Editing an antibody Fv against a Vibrio DUF3283 family protein

The starting design is an antibody Fv set against a largely helical face of its target, a DUF3283 family protein from Vibrio. All structures and outcomes here are computed by a structure prediction model, and real binding may differ.

Target sequence: MSINLSTLPAKDKNKIELDKQASFLVWKLREAKASPEEITRSADKIQDPDERSMFLESIAKYKRIMGLG

Starting design: VH: QVQLVQSGAEVKKPGSSVKVSCKASGYNPDIPVINWVRQAPGQGLEWMGRIFTLLGYIDYNGKFKGRVTITADKSTSTAYMELSSLRSEDTAVYYCAREKYSLNALAYWGQGTLVTVSS VL: DIVMTQTPLSLPVTPGEPASISCRSSKSLLKSNGIHALYWYLQKPGQSPQLLIYQASNRASGVPDRFSGSGSGTDFTLKISRVEAEDVGVYYCAQSLDIPFTFGGGTKVEIK

Structure prediction before any mutation:
Amino acid sequence: MSINLSTLPAKDKNKIELDKQASFLVWKLREAKASPEEITRSADKIQDPDERSMFLESIAKYKRIMGLG
Amino acid sequence: QVQLVQSGAEVKKPGSSVKVSCKASGYNPDIPVINWVRQAPGQGLEWMGRIFTLLGYIDYNGKFKGRVTITADKSTSTAYMELSSLRSEDTAVYYCAREKYSLNALAYWGQGTLVTVSS
Amino acid sequence: DIVMTQTPLSLPVTPGEPASISCRSSKSLLKSNGIHALYWYLQKPGQSPQLLIYQASNRASGVPDRFSGSGSGTDFTLKISRVEAEDVGVYYCAQSLDIPFTFGGGTKVEIK
Repeated sequence: MSINLSTLPAKDKNKIELDKQASFLVWKLREAKASPEEITRSADKIQDPDERSMFLESIAKYKRIMGLG
Repeated sequence: QVQLVQSGAEVKKPGSSVKVSCKASGYNPDIPVINWVRQAPGQGLEWMGRIFTLLGYIDYNGKFKGRVTITADKSTSTAYMELSSLRSEDTAVYYCAREKYSLNALAYWGQGTLVTVSS
Repeated sequence: DIVMTQTPLSLPVTPGEPASISCRSSKSLLKSNGIHALYWYLQKPGQSPQLLIYQASNRASGVPDRFSGSGSGTDFTLKISRVEAEDVGVYYCAQSLDIPFTFGGGTKVEIK
């Protein structure tokens, strides 16, 4: 699970970090430790539109993997 | 492979609303992110907003301040844009375009829908 | 809003000759991850726009290698090494750094 982020290009580091954030949030949703509104609040905090897109794509991916829809 | 097919042209009066549809068809009809862009006659392109269809998250152009509503129906692979309180300045061709996450670019475009607002 | 300024507004060309289009943004389009949020589209007469170049310099699938994008920061260029008749239309640059996304005013390329 651990990747040395210091050796990856900057675009790959951001994608990995956003994917990890998305995975953790979806895990919290499945465990009833967060509400669906947290997805919107988290996305609103991501100012870069490309990074927001990456985050939302990852959320959708992990919701499917974890059986949330 | 992917085709975006939009609803037909409309003629509207000022003060009314229009709802334009954008349906994906072809091999992979998924519409994960749909953008709406308009083009007034003889003018350039103006971005109106985008919807992340699986989650219903929307980024709007604030210029349209409460007049635009963007929705999607995943079961029919169709996105919608509704513009209310129409003015003559809203006369334009309205395009939908499919965005690719990794490209963050408008890779596939619909054929456009002409909306004419006249009294 | 980020203002995108294109020059020239009109570009008459002779087939087989090079063409160059400039796009300037009111704000640097360089993201913290090293990518420029700059895109080029072509709208041929009577058609919808089509993507040519993404992230300043990458050709979209199916775009001939006579098209190339370059530039950084606030200054970007689209070059066509040898213009063909099918290249006529209006070229737009666009940015995706900030909401709302914005387009340049367009450059009409035509055969003289």

The prefixes H: and L: mark the binder's heavy and light chains, and residues without a prefix belong to the target. Numbering runs sequentially along each chain and follows no antibody scheme.

CDR-H2 lies across the target's helices. H:Phe52, H:Leu54 and H:Leu55 cover the stretch from Ser53 to Ala60, H:Tyr57 reaches over to Thr40, Ala43 and Asp44, and H:Asp59 pairs with Arg52. CDR-H3 and the light chain gather around Asp48, Pro49 and Asp50, where a loop runs into a helix. Each new design is made from the working design, the strongest so far, and compared with it.

The first design changes L:Asp98 to Arg in CDR-L3, where the aspartate only grazes Pro49. The edit likely makes the binder much tighter. Arginine also just grazes Pro49, so direct contacts do not explain the gain. A plausible reason is that a positive charge suits the neighborhood of Asp48 and Asp50 better than a negative one. The edit is carried forward.

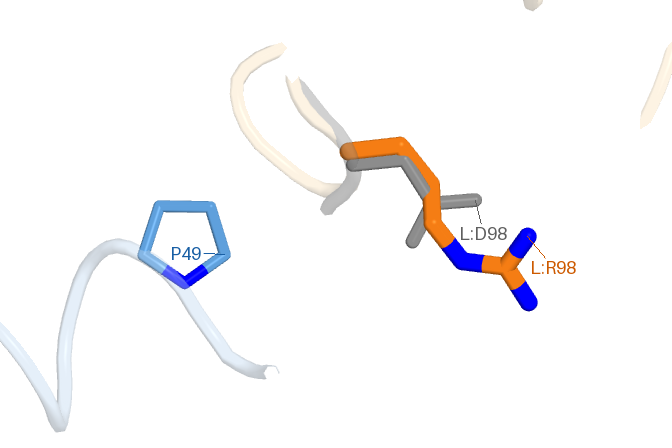
L:Asp98 to Arg near Pro49, with the old side chain in gray, the new one in orange and the target in blue. Throughout, dashed lines are the polar contacts of just the one model drawn; the text counts only contacts that most of the models share.

The next design changes H:Asp59 to Asn, at the CDR-H2 salt bridge with Arg52. Predicted binding falls sharply. Asparagine hardly reaches Arg52. H:Asn104 gains a hydrogen bond to Asp50, but H:Arg50 loses its bond to the Pro49 backbone and H:Leu54 leaves Ala60. Since asparagine is about the size of aspartate, the missing charge is the likely cause. H:Asp59 stays.

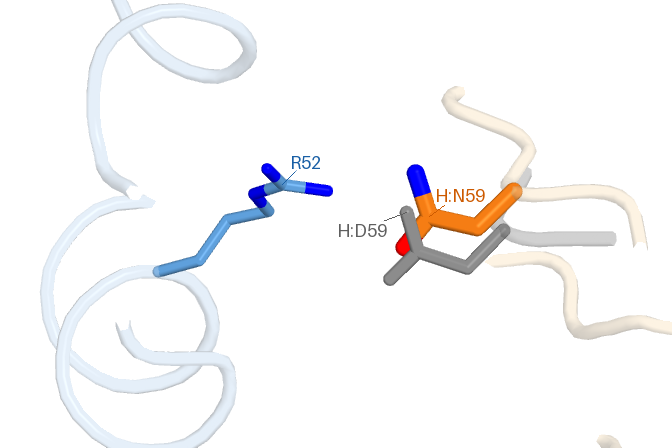
H:Asp59 to Asn, beside Arg52.

Also in CDR-H2, H:Thr53 makes no lasting contact with the target and is changed to Ser. With this edit, binding is presumably maintained. Serine makes no such contact either, so the lost methyl group seems to matter little. The working design is unchanged.

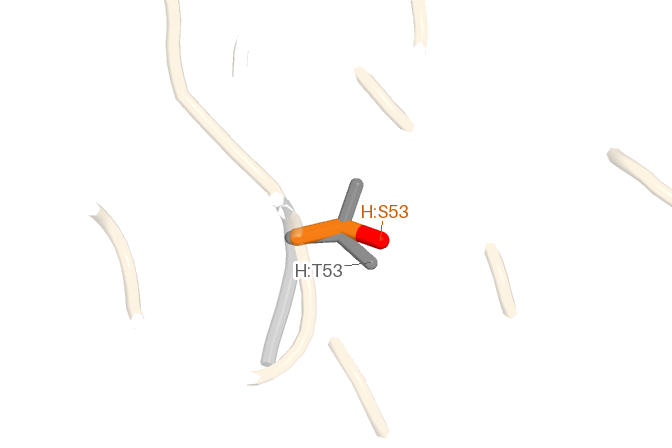
H:Thr53 to Ser, with no target residue close enough to show.

One design combines H:Leu54 to Ser and H:Tyr57 to Phe in CDR-H2 with H:Glu99 to Ile and H:Tyr101 to Glu in CDR-H3. H:Leu54 rests on Ala60, H:Glu99 brushes Ser53 and H:Tyr101 lies against Glu57. H:Tyr57 touches Thr40, Ala43 and Leu56, and hydrogen-bonds to Asp44 and Arg52. Swapping in this set is expected to leave a far weaker binder. The model cannot place it reliably, so its contacts are unknown. Lost nonpolar surface, lost hydrogen bonds and a new acid near Glu57 could all contribute, but no one edit can be blamed. None is kept.

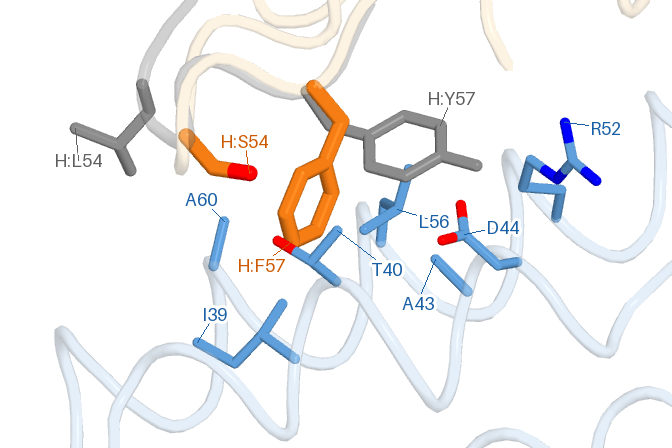
H:Tyr57 to Phe and H:Leu54 to Ser, laid onto the earlier design's pose, with Thr40, Asp44, Arg52, Leu56 and Ala60 among the residues shown.

Another design changes only H:Tyr57 to Trp, at the ring that spans Thr40, Ala43, Asp44, Arg52 and Leu56. This is probably a much worse binder, and no dependable placement emerges. The larger indole may not fit between the helices, and it lacks the hydroxyl that can bond to Asp44 and Arg52. Tyrosine stays.

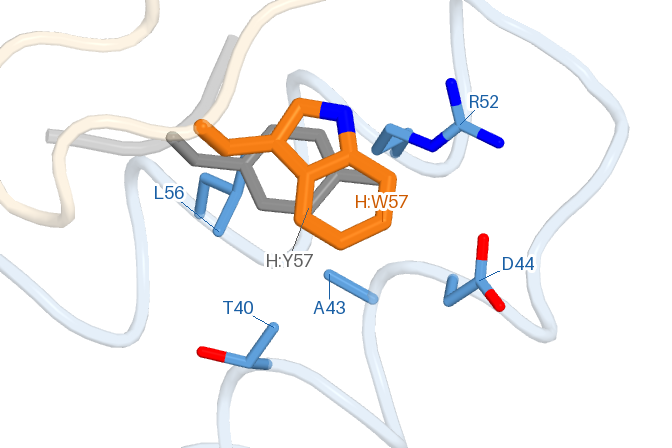
H:Tyr57 to Trp, among Thr40, Ala43, Asp44, Arg52 and Leu56.

Nearby, H:Phe52 lies against Ser53 and Leu56 and is changed to Val. In the prediction, this edit is strongly unfavorable to binding. The binder's position again becomes uncertain. Valine is nonpolar but probably too short to cover the helix as the ring does, and the edit is dropped.

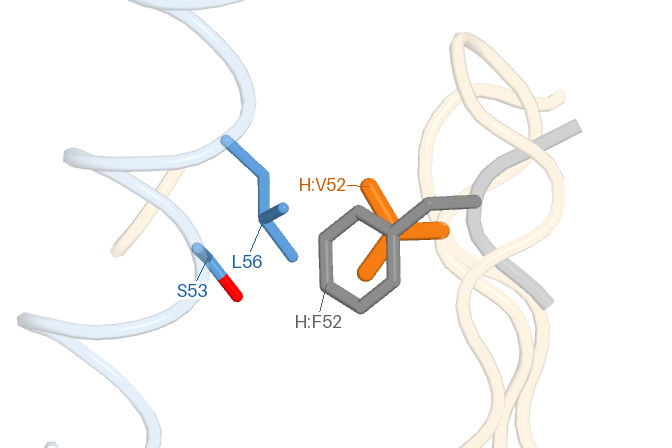
H:Phe52 to Val, facing Ser53 and Leu56.

In CDR-H3, H:Asn104 sits against Asp50 and is changed to Thr. The edit likely gives a tighter binder. Threonine touches both Pro49 and Asp50, and hydrogen-bonds to Asp50 through its backbone as well as its side chain, although H:Tyr101 loses touch with Glu57. A short, branched side chain with a hydroxyl seems well placed to meet the carboxylate and steady the loop. This becomes the working design.

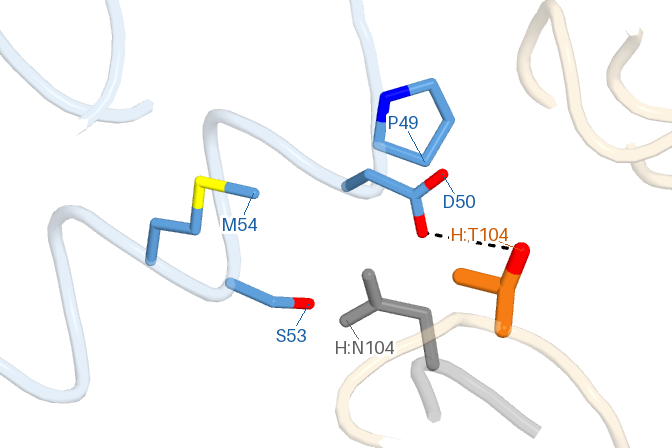
H:Asn104 to Thr, with Pro49, Asp50, Ser53 and Met54.

The following design joins H:Leu55 to Gln, H:Leu103 to Ile, L:Lys31 to Arg and L:Phe101 to Tyr. H:Leu55 covers Leu56 and Ile59, and H:Leu103 skims Asp50. L:Lys31 in CDR-L1 forms salt bridges with Asp48 and Asp50, and L:Phe101 in CDR-L3 rests on Pro49. Computed binding moves steeply downward, and the model finds no pose it can trust. Polar groups at the nonpolar contacts with Leu56, Ile59 and Pro49 may be costly, but the effects cannot be separated. The set is discarded.

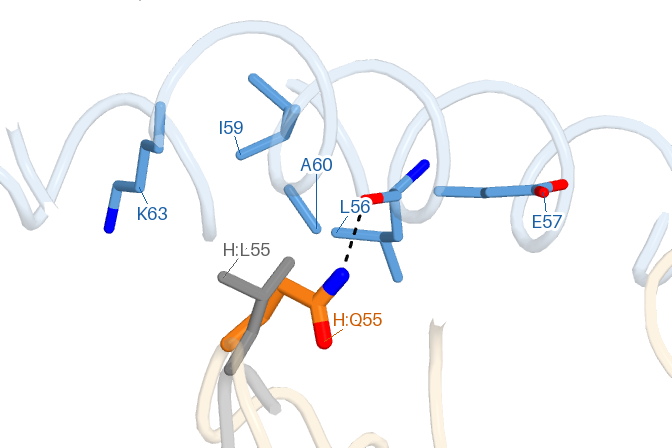
H:Leu55 to Gln, near Leu56, Glu57, Ile59, Ala60 and Lys63.

Next comes H:Thr104 to Gly, at the residue that touches Pro49 and hydrogen-bonds to Asp50. With this edit, binding is presumably much reduced. Glycine keeps no stable contact with the target, and even the backbone bond disappears. This suggests that the threonine side chain also helps hold the loop in position. Threonine is retained.

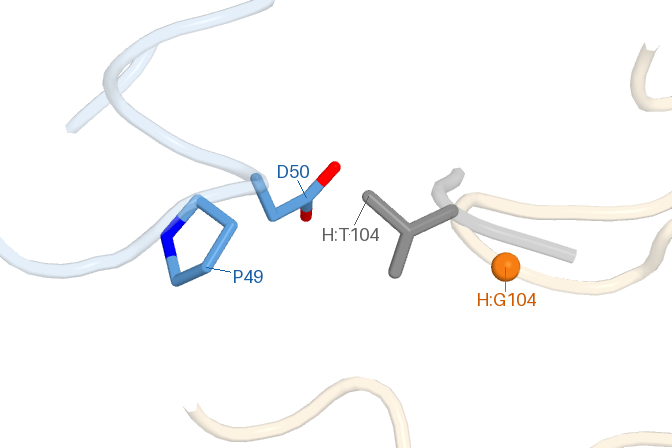
H:Thr104 to Gly, beside Pro49 and Asp50.

The salt bridge with Arg52 is varied again by changing H:Asp59 to Glu. Swapping in glutamate is expected to leave a weaker binder. The bridge survives and the H:Leu103 backbone gains a hydrogen bond to Asp50, but H:Arg50 now lies close to the like-charged Arg52, and L:Ile99 comes away from Pro49. The longer side chain may shift its surroundings. With the larger loss for asparagine, this suggests that charge matters most here and length matters too. Aspartate stays.

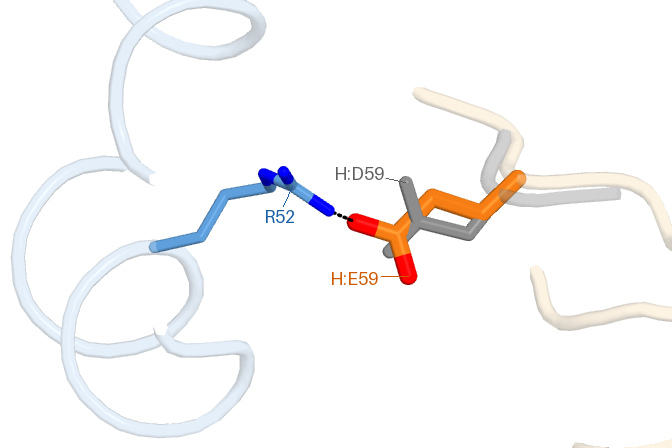
H:Asp59 to Glu, beside Arg52.

In CDR-H3, H:Leu103 only skims Asp50 and is changed to Asn. This is probably a neutral change. Asparagine has the same marginal contact, so neither side chain appears to contribute much. The working design keeps leucine.

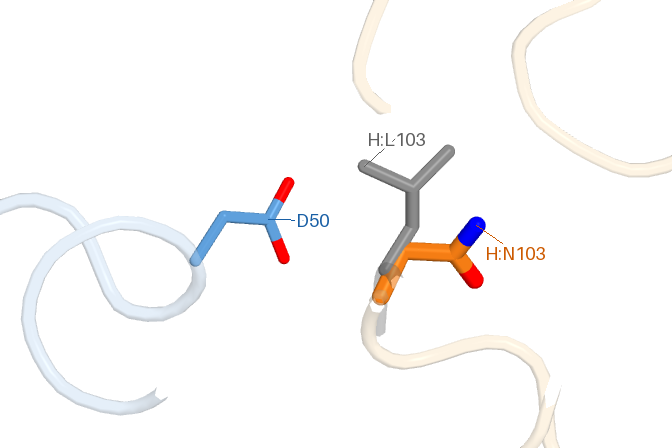
H:Leu103 to Asn, near Asp50.

Back in CDR-H2, H:Leu55 to Phe alters the residue covering Leu56 and Ile59. The model finds this edit highly unfavorable to binding. The ring keeps those contacts and adds Ile39 and Ala60, so the contacts alone do not account for the loss. It may be too bulky to settle here without strain. The edit is not kept.

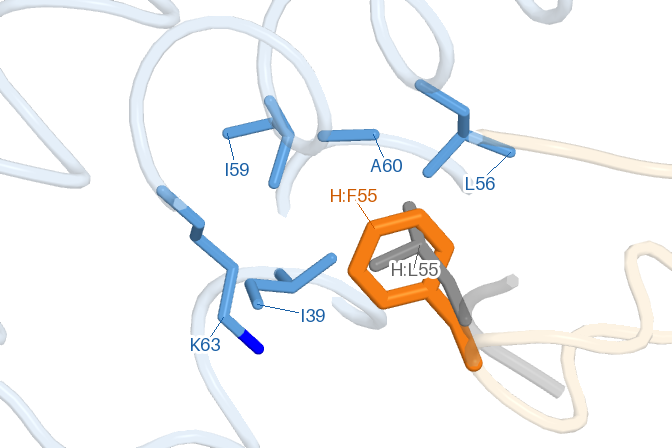
H:Leu55 to Phe, among Ile39, Leu56, Ile59, Ala60 and Lys63.

Another design combines H:Leu55 to Ile, H:Lys100 to Gly, L:Ser96 to Phe and L:Leu97 to Tyr. H:Leu55 covers Leu56 and Ile59, while H:Lys100 in CDR-H3 has no regular target contact. In CDR-L3, L:Ser96 grazes Pro49 and L:Leu97 grazes Gln47, Asp48 and Pro49. Together the edits likely make the binder tighter. H:Ile55 lies on Ile59 and Ala60, the glycine stays clear of the target, and the new aromatic rings touch it only lightly. L:Arg98 now meets Gln47, while H:Thr104 leaves Pro49. A better fit on the helix or reshaped loops could be responsible, but no single edit can be credited. The whole set is carried forward.

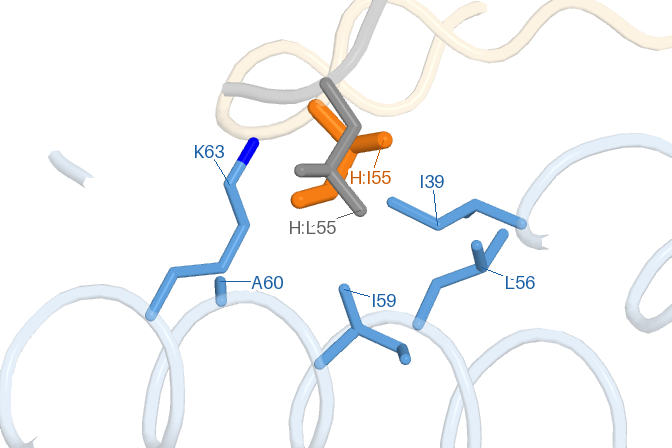
H:Leu55 to Ile, among Ile39, Leu56, Ile59, Ala60 and Lys63.

H:Tyr57 to Phe is now made alone. The tyrosine touches Thr40, Ala43 and Leu56 and hydrogen-bonds to Asp44 and Arg52. Predicted binding goes down. Phenylalanine lies against the same residues and H:Ile55 picks up Leu56, but the hydrogen bonds are gone. This points to a real contribution from the hydroxyl, while the larger loss with tryptophan suggests that ring size also matters. Tyrosine remains.

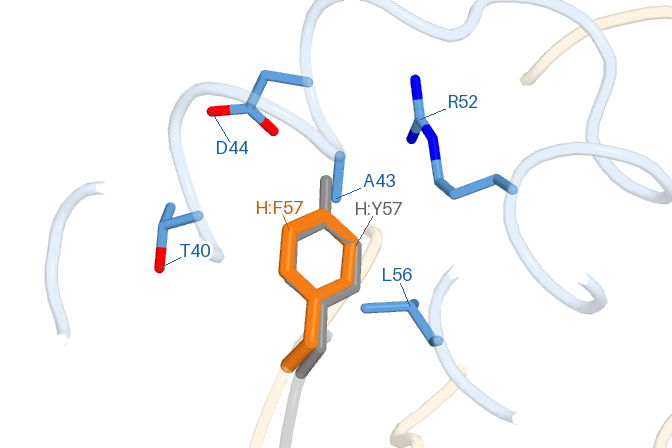
H:Tyr57 to Phe, among Thr40, Ala43, Asp44, Arg52 and Leu56.

In CDR-H3, H:Glu99 brushes Ser53 and is changed to Val. Binding is presumably maintained. Valine makes no persistent target contact, while H:Leu103 settles against Ser53 and Met54 and H:Thr104 regains Pro49. These shifts bring no clear net gain, and the glutamate appears dispensable. The working design stays as it is.

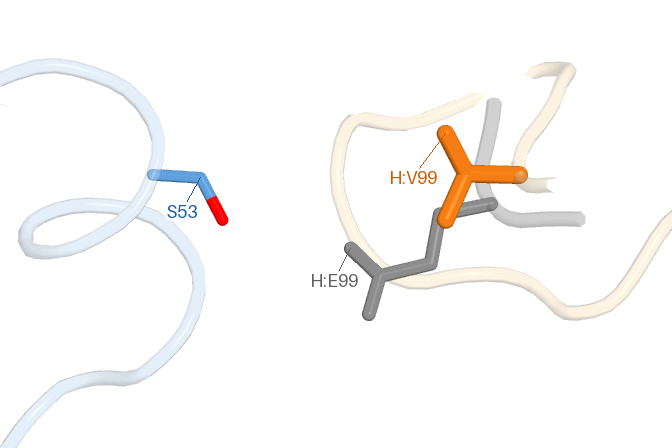
H:Glu99 to Val, near Ser53.

In CDR-L1, L:Ile35 stands apart from the target and is changed to Asn. The swap is expected to leave an equally good binder. Asparagine also stays out of contact, which probably explains the tolerance. The edit is not adopted.

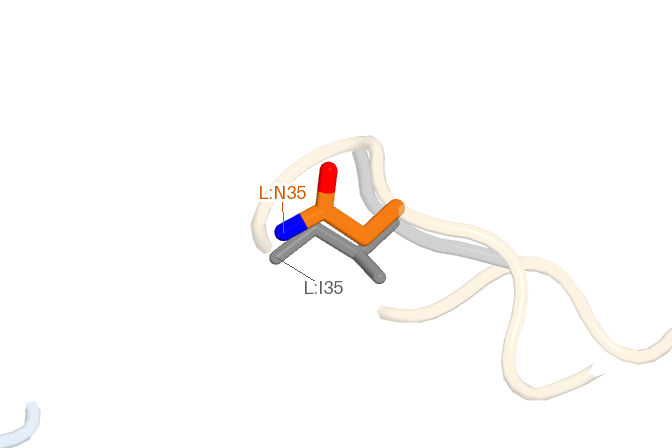
L:Ile35 to Asn, with the old binder laid onto the new pose and no target residue close enough to show.

The best design overall carries L:Asp98 to Arg, H:Asn104 to Thr, and the set of H:Leu55 to Ile, H:Lys100 to Gly, L:Ser96 to Phe and L:Leu97 to Tyr. It is predicted to bind far better than the start, and its interface is modelled with confidence.

Final design: VH: QVQLVQSGAEVKKPGSSVKVSCKASGYNPDIPVINWVRQAPGQGLEWMGRIFTLIGYIDYNGKFKGRVTITADKSTSTAYMELSSLRSEDTAVYYCAREGYSLTALAYWGQGTLVTVSS VL: DIVMTQTPLSLPVTPGEPASISCRSSKSLLKSNGIHALYWYLQKPGQSPQLLIYQASNRASGVPDRFSGSGSGTDFTLKISRVEAEDVGVYYCAQFYRIPFTFGGGTKVEIK

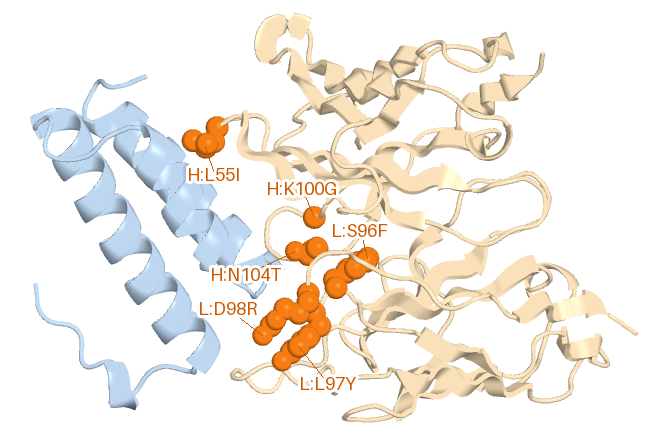
The whole final complex, with the target in pale blue, the binder in pale orange and the side chains that differ from the start as orange spheres.

On the helical face of this target, the predictions favor a closely fitted CDR-H2. That means an aromatic ring at H:52 over Ser53 and Leu56, an aliphatic residue of moderate size at H:55 against Ile59, tyrosine at H:57 bonding to Asp44 and Arg52, and aspartate at H:59 paired with Arg52. Around the acidic Asp48 and Asp50, they favor threonine at H:104 and arginine over aspartate at L:98. The final model also retains the L:Lys31 salt bridges, H:Leu54 on Ala60, and L:Ile99, L:Phe101 and H:Arg50 at Pro49, though none of these was varied alone.

The predictions argue against shrinking H:52, placing bulkier rings at H:55 or H:57, removing the H:57 hydroxyl, neutralizing or lengthening H:59, and stripping the side chain from H:104. The peripheral positions H:53, H:99, H:103 and L:35 tolerate the single edits tried but offer no predicted gain.